The binder covers a mixed surface on a eukaryotic phosphoethanolamine N-methyltransferase: an exposed β-strand, with helices and loops on either side that present aromatic and charged side chains. The binder itself is a 64-residue miniprotein.

Target sequence: MFQRIMSWLKPGGKLLITDYARSDSEPTPAFAAYIAQRGYDLRPIKAYGRLLEEAGFVDVVAEDRTEQFIDCLDSELSRVEADKAAFVERFGEPGYSAVVDGWNDKLARARAGEQRWGLFVATKPLQ

Starting binder sequence: MFRKENVLYVEVEDFEKNKEDIKEVVKEFIKKHAPDLFPDQQLIEFLDAKTGKLINALEEFGLN

A model of the two together, with the target as the first chain:
Amino acid sequence: MFQRIMSWLKPGGKLLITDYARSDSEPTPAFAAYIAQRGYDLRPIKAYGRLLEEAGFVDVVAEDRTEQFIDCLDSELSRVEADKAAFVERFGEPGYSAVVDGWNDKLARARAGEQRWGLFVATKPLQ
Amino acid sequence: MFRKENVLYVEVEDFEKNKEDIKEVVKEFIKKHAPDLFPDQQLIEFLDAKTGKLINALEEFGLN
């Protein structure tokens, strides 16, 4: 992916990407099963940044934004729960339960520190 | 009202020259990196240096 993006950038052009990441610790069995089910290739925040550097990007920023992600998801979940009747009318009771259960599981993993959220900025060299 | 939780922003030299390759990467990014998010939780934009236009990829490729 990064080599393809590099080929598109103007010289001195910027890439900004947010992405799922993981802690440096070995995943628990439950988290490993989740990763496998989703087909994710999760890596620690710093390792993600190193891959950008290895691809030839300069001025690489790799920041852990998991707290901001948690705040955002909490706010969205609260809004969905506060207006359950409207959500159920549009998406059905099973749809509501799937979203609420899935987002609560994601919050639990993020709060436990296993699932992370990263902000990455990188620059194509001027040549 | 959703905050943008999944962002891809790229300053490309020539969007039209690479359009098909960009479309493939955008689809891959949506599918692999953010499979649980609603479309309006994603912000995927390309600033095209050739035209000066800011291109919304979900709108451009009909993926919303």
């Amino acid at each position: 992916m990064f080599q393809r993006i590099m080929s598109w950038l103007k010289p001195g052009g910027k890439l900004l990407i947010t992405d799922y990441a993981r802690s440096d610790s070995e995943p628990t069995p439950a988290f490993a099963a989740y990763i496998a089910q989703r087909g994710y290739d999760l890596r620690p925040i710093k390792a993600y940044g190193r891959l950008l550097e290895e691809a030839g990007f300069v001025d690489v920023v790799a920041e852990d934004r998991t707290e901001q992600f948690i705040d955002c998801l909490d706010s969205e979940l609260s809004r969905v729960e506060a207006d359950k009747a409207a959500f159920v009318e549009r998406f059905g009771e099973p749809g509501y339960s799937a979203v609420v259960d899935g987002w609560n599981d994601k919050l639990a993993r993020a709060r436990a520190g296993e699932q992370r959220w990263g902000l990455f900025v990188a620059t194509k060299p001027l040549q | 009202m959703f905050r943008k939780e999944n962002v891809l922003y790229v300053e490309v030299e020539d969007f039209e020259k690479n359009k098909e390759d960009i479309k493939e990467v955008v689809k891959e990014f949506i599918k692999k990196h953010a499979p649980d998010l609603f479309p309006d939780q994603q912000l995927i934009e390309f600033l095209d240096a050739k035209t000066g236009k800011l291109i919304n990829a979900l709108e451009e490729f009909g993926l919303n």

At the start, the binder's first strand pairs with the target strand running from K14 to T18. Its first helix lies over target W8 and R4, and its N-terminal loop reaches toward target C72 and E76. All structures here are computed, and every effect on binding is inferred from them rather than measured. Each mutant is compared with the parent sequence, meaning the best design up to that point.

If V10->A/E11->L is introduced into the binder, binding is predicted to weaken sharply. In the parent sequence, V10 rests against target I5 and L9, while E11 makes backbone hydrogen bonds with target K10 and K14. The mutant has no reliable pose. Alanine offers less hydrophobic bulk and leucine removes a charge near two lysines, so either change could be responsible.

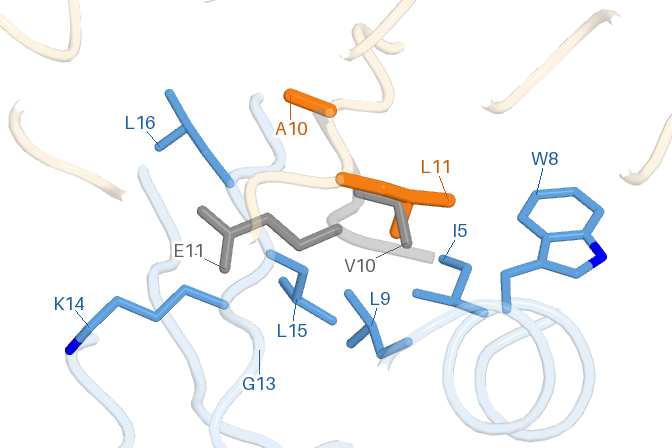
V10->A/E11->L near target I5, L9 and K14, with old side chains in gray, new ones in orange and target residues in blue. In every panel, a dashed line is a polar contact in that particular model; the text follows the consensus of the predictions, so the two can differ.

Per the model, P35->A probably does not alter affinity. Proline and alanine both just graze target R38, which suggests that the proline ring adds little in this loop. The parent sequence is kept.

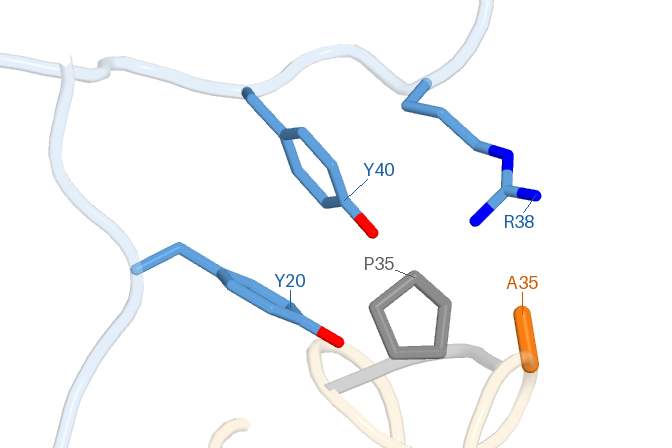
P35->A with target Y20, R38 and Y40.

If F29->L were made, predicted binding would be essentially untouched. This helix position trades contact with target I17 for contact with target M1. One hydrophobic partner seems to be as good as the other, and F29 stays.

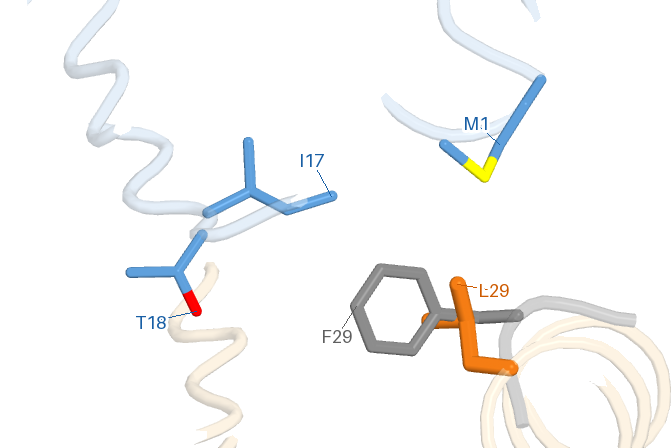
F29->L with target M1, I17 and T18.

In silico, the E13->F mutant's affinity declines relative to the parent sequence. The loop residue keeps its backbone hydrogen bond with target W8 and extends its packing from target K10 to W8 and L9 as well. Those added contacts do not explain the decline, although glutamate may simply be a better neighbour for the lysine.

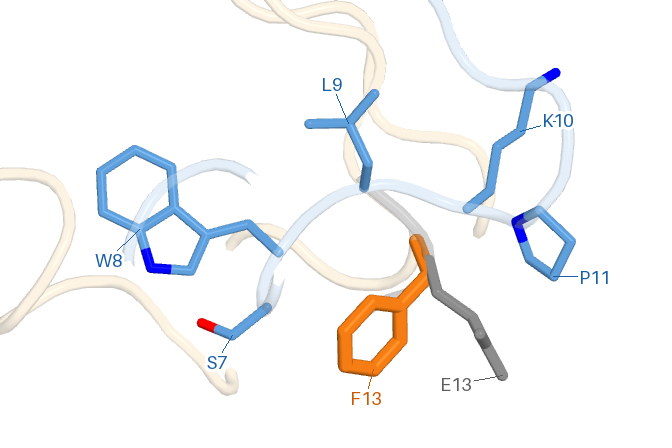
E13->F with target W8, L9 and K10.

The R3->F mutant is predicted to be better able to bind the target. Arginine in this N-terminal loop only brushes target E76, whereas phenylalanine settles against target F69, C72, E76 and W117. A flat, nonpolar ring plausibly suits this largely hydrophobic patch better than a flexible cation. Nearby, binder E5 gains hydrogen bonds to target Y20 and W103, while losing one to T18. The mutant becomes the parent sequence.

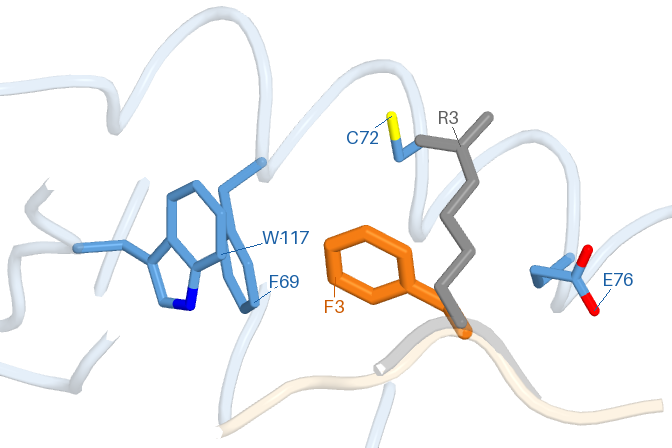
R3->F with target F69, C72, E76 and W117, the old binder overlaid on the new pose.

With M1->S/D40->E in place, modelled binding is stronger than for the parent sequence. Position 1 gives up its packing on target F87. At loop position 40, aspartate hardly reaches target F91, but the longer glutamate forms a salt bridge with target R90. Binder F3 also gains a backbone hydrogen bond to target E76. The extra reach is an appealing explanation, though neither change is tested alone. Both are carried forward.

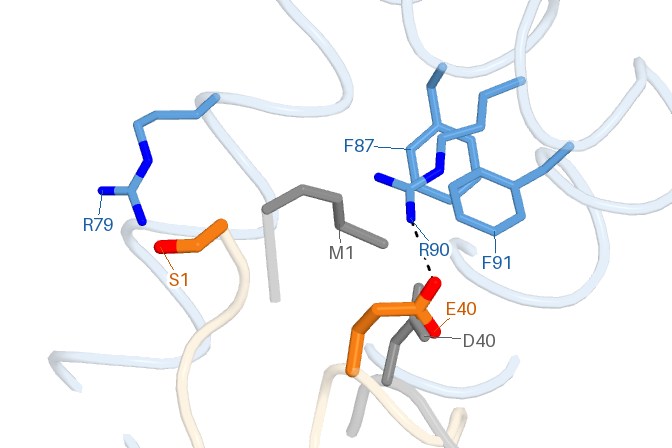
M1->S/D40->E with target F87, R90 and F91.

If K32->L/D36->A/F38->S is introduced, binding is expected to weaken. Position 32 keeps its backbone hydrogen bond with target D41. Alanine at 36, however, loses the salt bridge to target R38 and the hydrogen bonds to target Y34 and Y40, and serine at 38 loses the packing on target V99. Removing the carboxylate from such a well-matched polar site is a plausible cause, but it is not isolated.

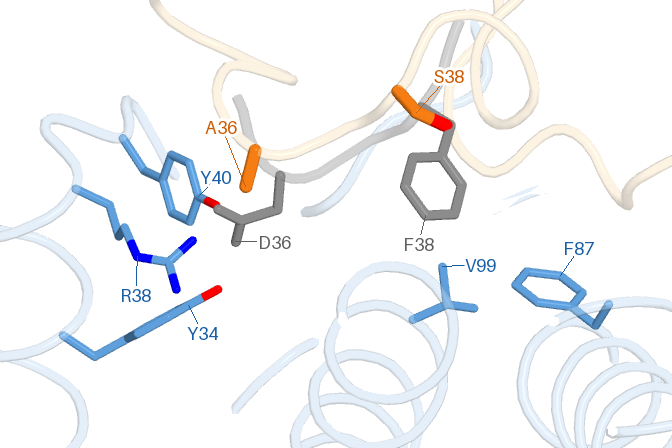
D36->A/F38->S with target Y34, R38, Y40 and V99.

Per the model, F3->S/E11->T/V12->P probably lowers affinity a great deal, and no dependable complex emerges. Serine removes the ring from the patch around target F69, and threonine shortens the side chain beside target K10 and K14. Proline replaces a valine that touches target W8 and, lacking an amide hydrogen, may also distort the strand.

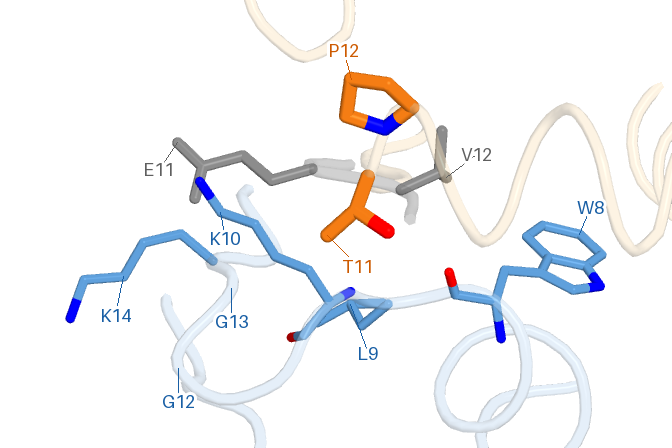
E11->T/V12->P near target W8, K10 and K14, the mutant overlaid on the earlier design's pose.

If N6->L/L8->A/P35->E were made, predicted binding would be severely compromised. Leucine at 6 touches target L16 but gives up asparagine's hydrogen bond to target D19. Alanine at 8 largely loses the packing on target I17. Glutamate at 35 gains hydrogen bonds to target Y34 and Y40 and a salt bridge with target K106. New polar contacts in the loop apparently cannot make up for a disturbed strand.

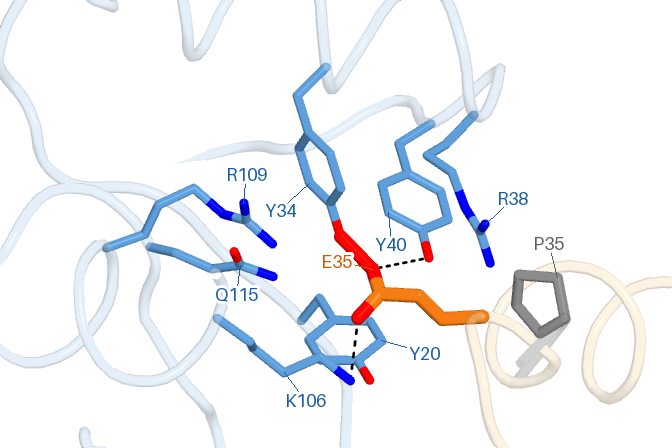
P35->E with target Y34, R38, Y40 and K106, the old binder overlaid on the new pose.

In silico, the affinity of F2->L/E40->I falls below that of the parent sequence. By now F2 lies against target E76, F87, F91 and W103, and E40 pairs with target R90. Neither replacement holds a lasting contact. Leucine may be too small for the aromatic cluster, and isoleucine cannot form a salt bridge.

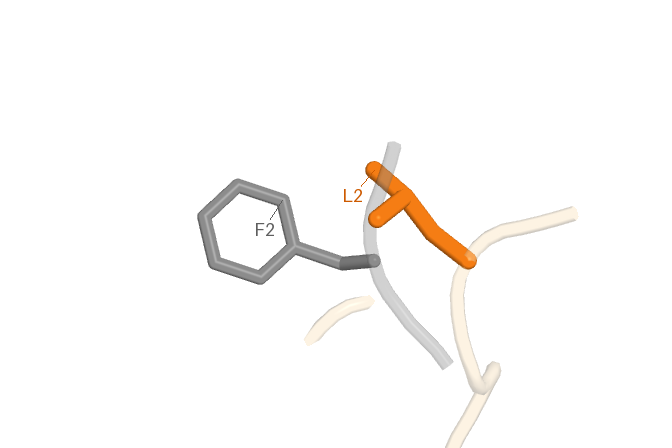
F2->L, with the old binder overlaid on the new pose and no target residue near enough to draw.

The L43->G mutant is predicted to be less able to bind. This position, in the binder's second strand, has no persistent target contact before or after, so the effect is presumably indirect. Glycine is a poor strand former and may loosen the fold. Consistent with a shifted binder, F3 loses its packing on target W117 and its hydrogen bond to target E76.

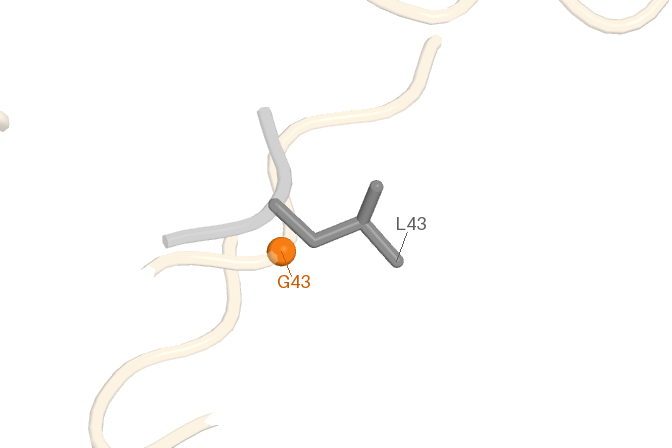
L43->G, with no target residue near enough to draw.

With V12->N/I22->L/K31->V in place, computed binding is far weaker, and the model finds no convincing pose. In the parent sequence, V12 and I22 both touch target W8, while K31 only skims target R38 and G39. Reshaping two neighbours of the tryptophan at once may be the problem, though the individual effects are unknown.

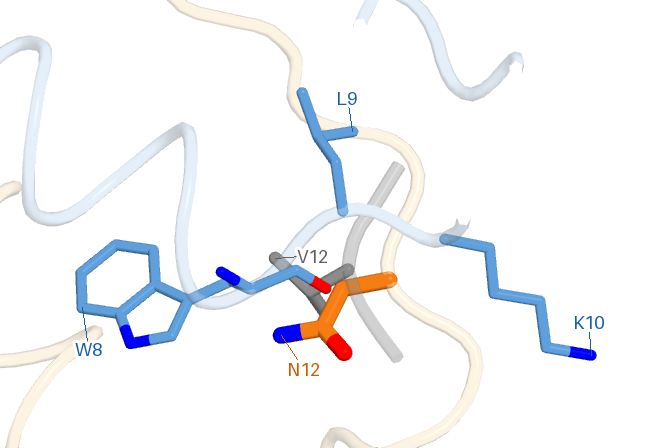
V12->N with target W8, L9 and K10.

If F3->Y/E11->L/I22->E is introduced, binding is predicted to weaken greatly, again without a reliable pose. Tyrosine adds a hydroxyl at the nonpolar patch around target F69, leucine removes the acid beside target K10 and K14, and glutamate puts a charge where I22 meets target W8. Both mutants carrying E11->L fare badly, but each has other changes too.

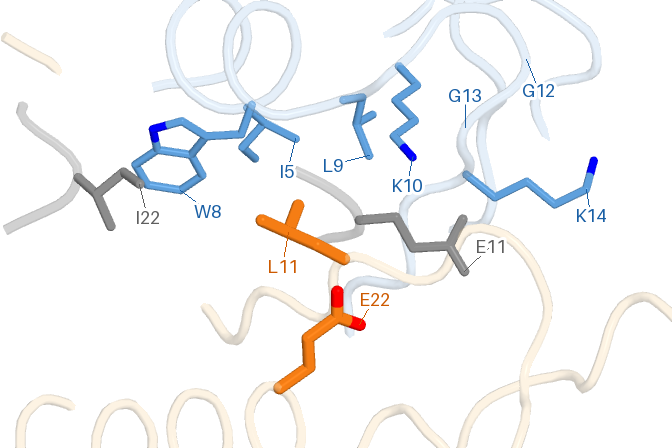
E11->L/I22->E with target I5, W8, K10 and K14.

Per the model, E28->Q/L37->Q/F46->R probably lowers affinity sharply, leaving the pose uncertain. Binder E28 makes only a glancing contact with target R4, but L37 rests on target Y20 and F46 on target W8. Turning those two hydrophobic residues polar could damage both the interface and the binder's own packing.

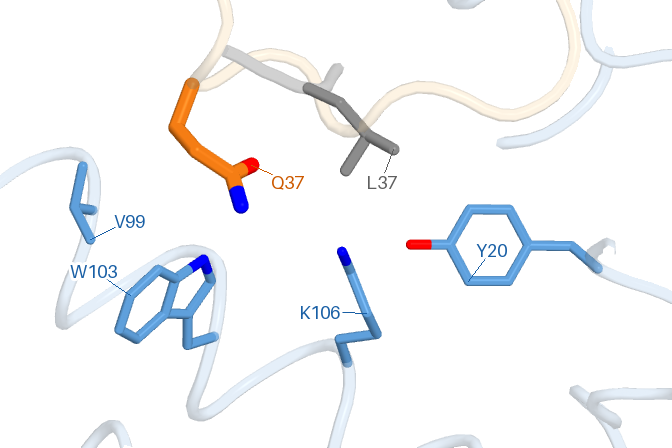
L37->Q with target Y20, V99 and W103, the mutant overlaid on the earlier design's pose.

If Y9->W/A49->W were made, predicted binding would be about the same. Tryptophan at 9 preserves tyrosine's backbone pairing and packing with target L16, and tryptophan at 49 adds packing on target K10. Meanwhile, binder E11 loses its backbone bond with that lysine. The extra bulk seems to bring no net gain, and neither change is kept.

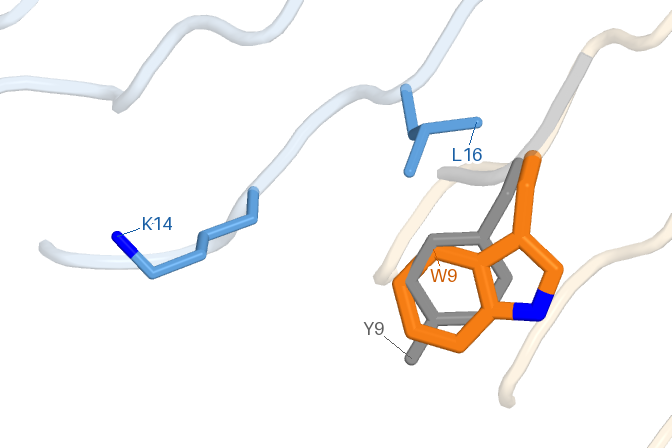
Y9->W with target K14 and L16.

In silico, the K32->R/F38->Q mutant's affinity is on par with the parent sequence. Arginine keeps the backbone bond with target D41 and adds a hydrogen bond to the backbone of target G39. Glutamine loses phenylalanine's contact with target V99. The two effects may cancel, or both may be small. Either way, losing F38 is not always costly, and the parent sequence stands.

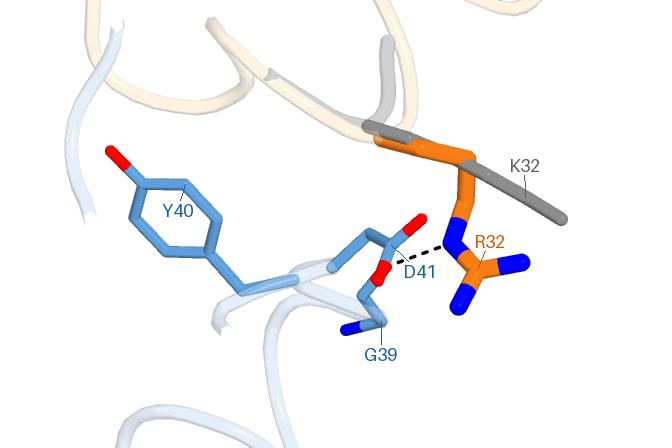
K32->R with target G39, Y40 and D41.

The N6->V/V7->T/V12->S mutant is expected to be better able to bind the target. Valine at 6 exchanges hydrogen bonds with target T18 and D19 for packing on target Y20. Threonine at 7 retains the backbone pairing with target T18 and adds hydrogen bonds to that residue through its hydroxyl. Serine at 12 gives up most of the contact with target W8. Valine and threonine are both β-branched and favor strands, which may help here, although the credit cannot be divided. All three changes enter the parent sequence.

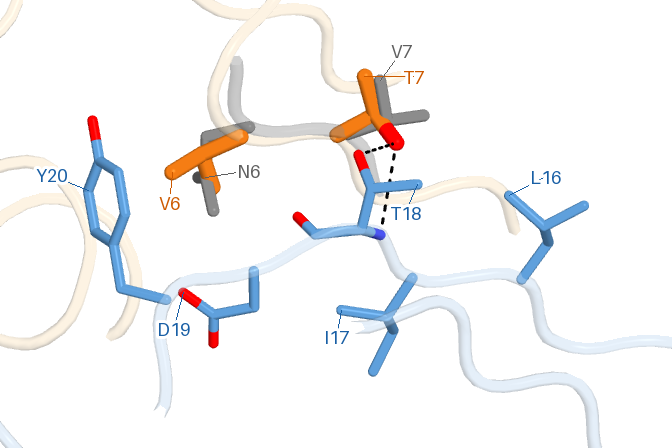
N6->V/V7->T with target T18, D19 and Y20.

With V6->Q/Q41->D in place, modelled binding is weaker. Glutamine at 6 restores a hydrogen bond to target D19 but loses the packing on target Y20. Loop position 41 remains marginal, near target W103, and binder F2 slips away from target F87 and F91. The result fits a preference for valine at 6, though the new aspartate could also contribute.

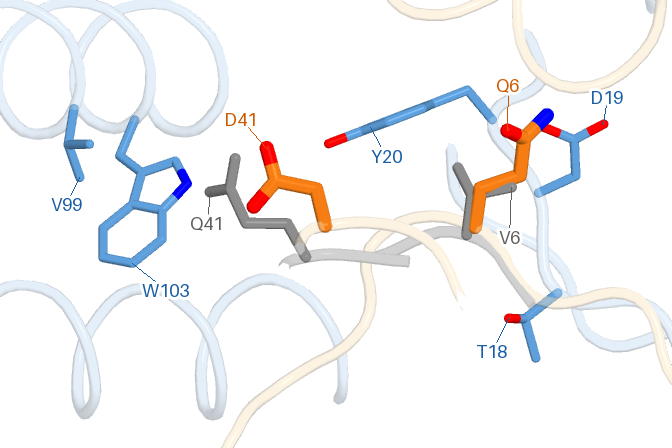
V6->Q/Q41->D with target D19, Y20 and W103.

The best design overall carries M1->S/R3->F/N6->V/V7->T/V12->S/D40->E. It is predicted to bind far better than the starting binder, and its interface is modelled with confidence.

Final binder sequence: SFFKEVTLYVESEDFEKNKEDIKEVVKEFIKKHAPDLFPEQQLIEFLDAKTGKLINALEEFGLN

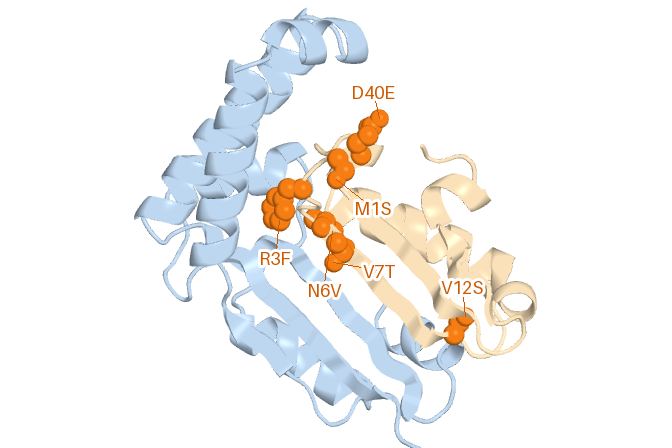
The final complex, with the target in pale blue, the binder in pale orange and side chains that differ from the start as orange spheres.

Against this target, the predictions favor a binder strand paired with target K14, L16 and T18. Along it, they favor valine at 6 against target Y20, threonine at 7 to hydrogen-bond with target T18, hydrophobic residues at 8 and 10 for target I17 and L9, an aromatic at 9, and glutamate at 11 beside target K10 and K14. They also favor aromatic rings in the N-terminal loop, with F2 on target F87 and F91 and F3 on the patch around target F69 and W117. Phenylalanine at 3 is the only improvement isolated by a single change.

Elsewhere, the favored design surrounds target W8 with hydrophobic I22, V25 and F46 and rests L37 on target Y20. Its acidic side chains meet the target's basic ones: D21 and E24 with R4, E5 with K106, D36 with R38, and E40 with R90. Binder positions 29 and 35 appear to tolerate leucine and alanine, respectively.

The predictions argue against phenylalanine at 13 and glycine at 43. With less certainty, since these changes come in groups, they also argue against shrinking the strand's hydrophobic residues, putting proline in that strand, removing the acids at 11, 36 and 40, or placing charges at 22 and 46 next to target W8.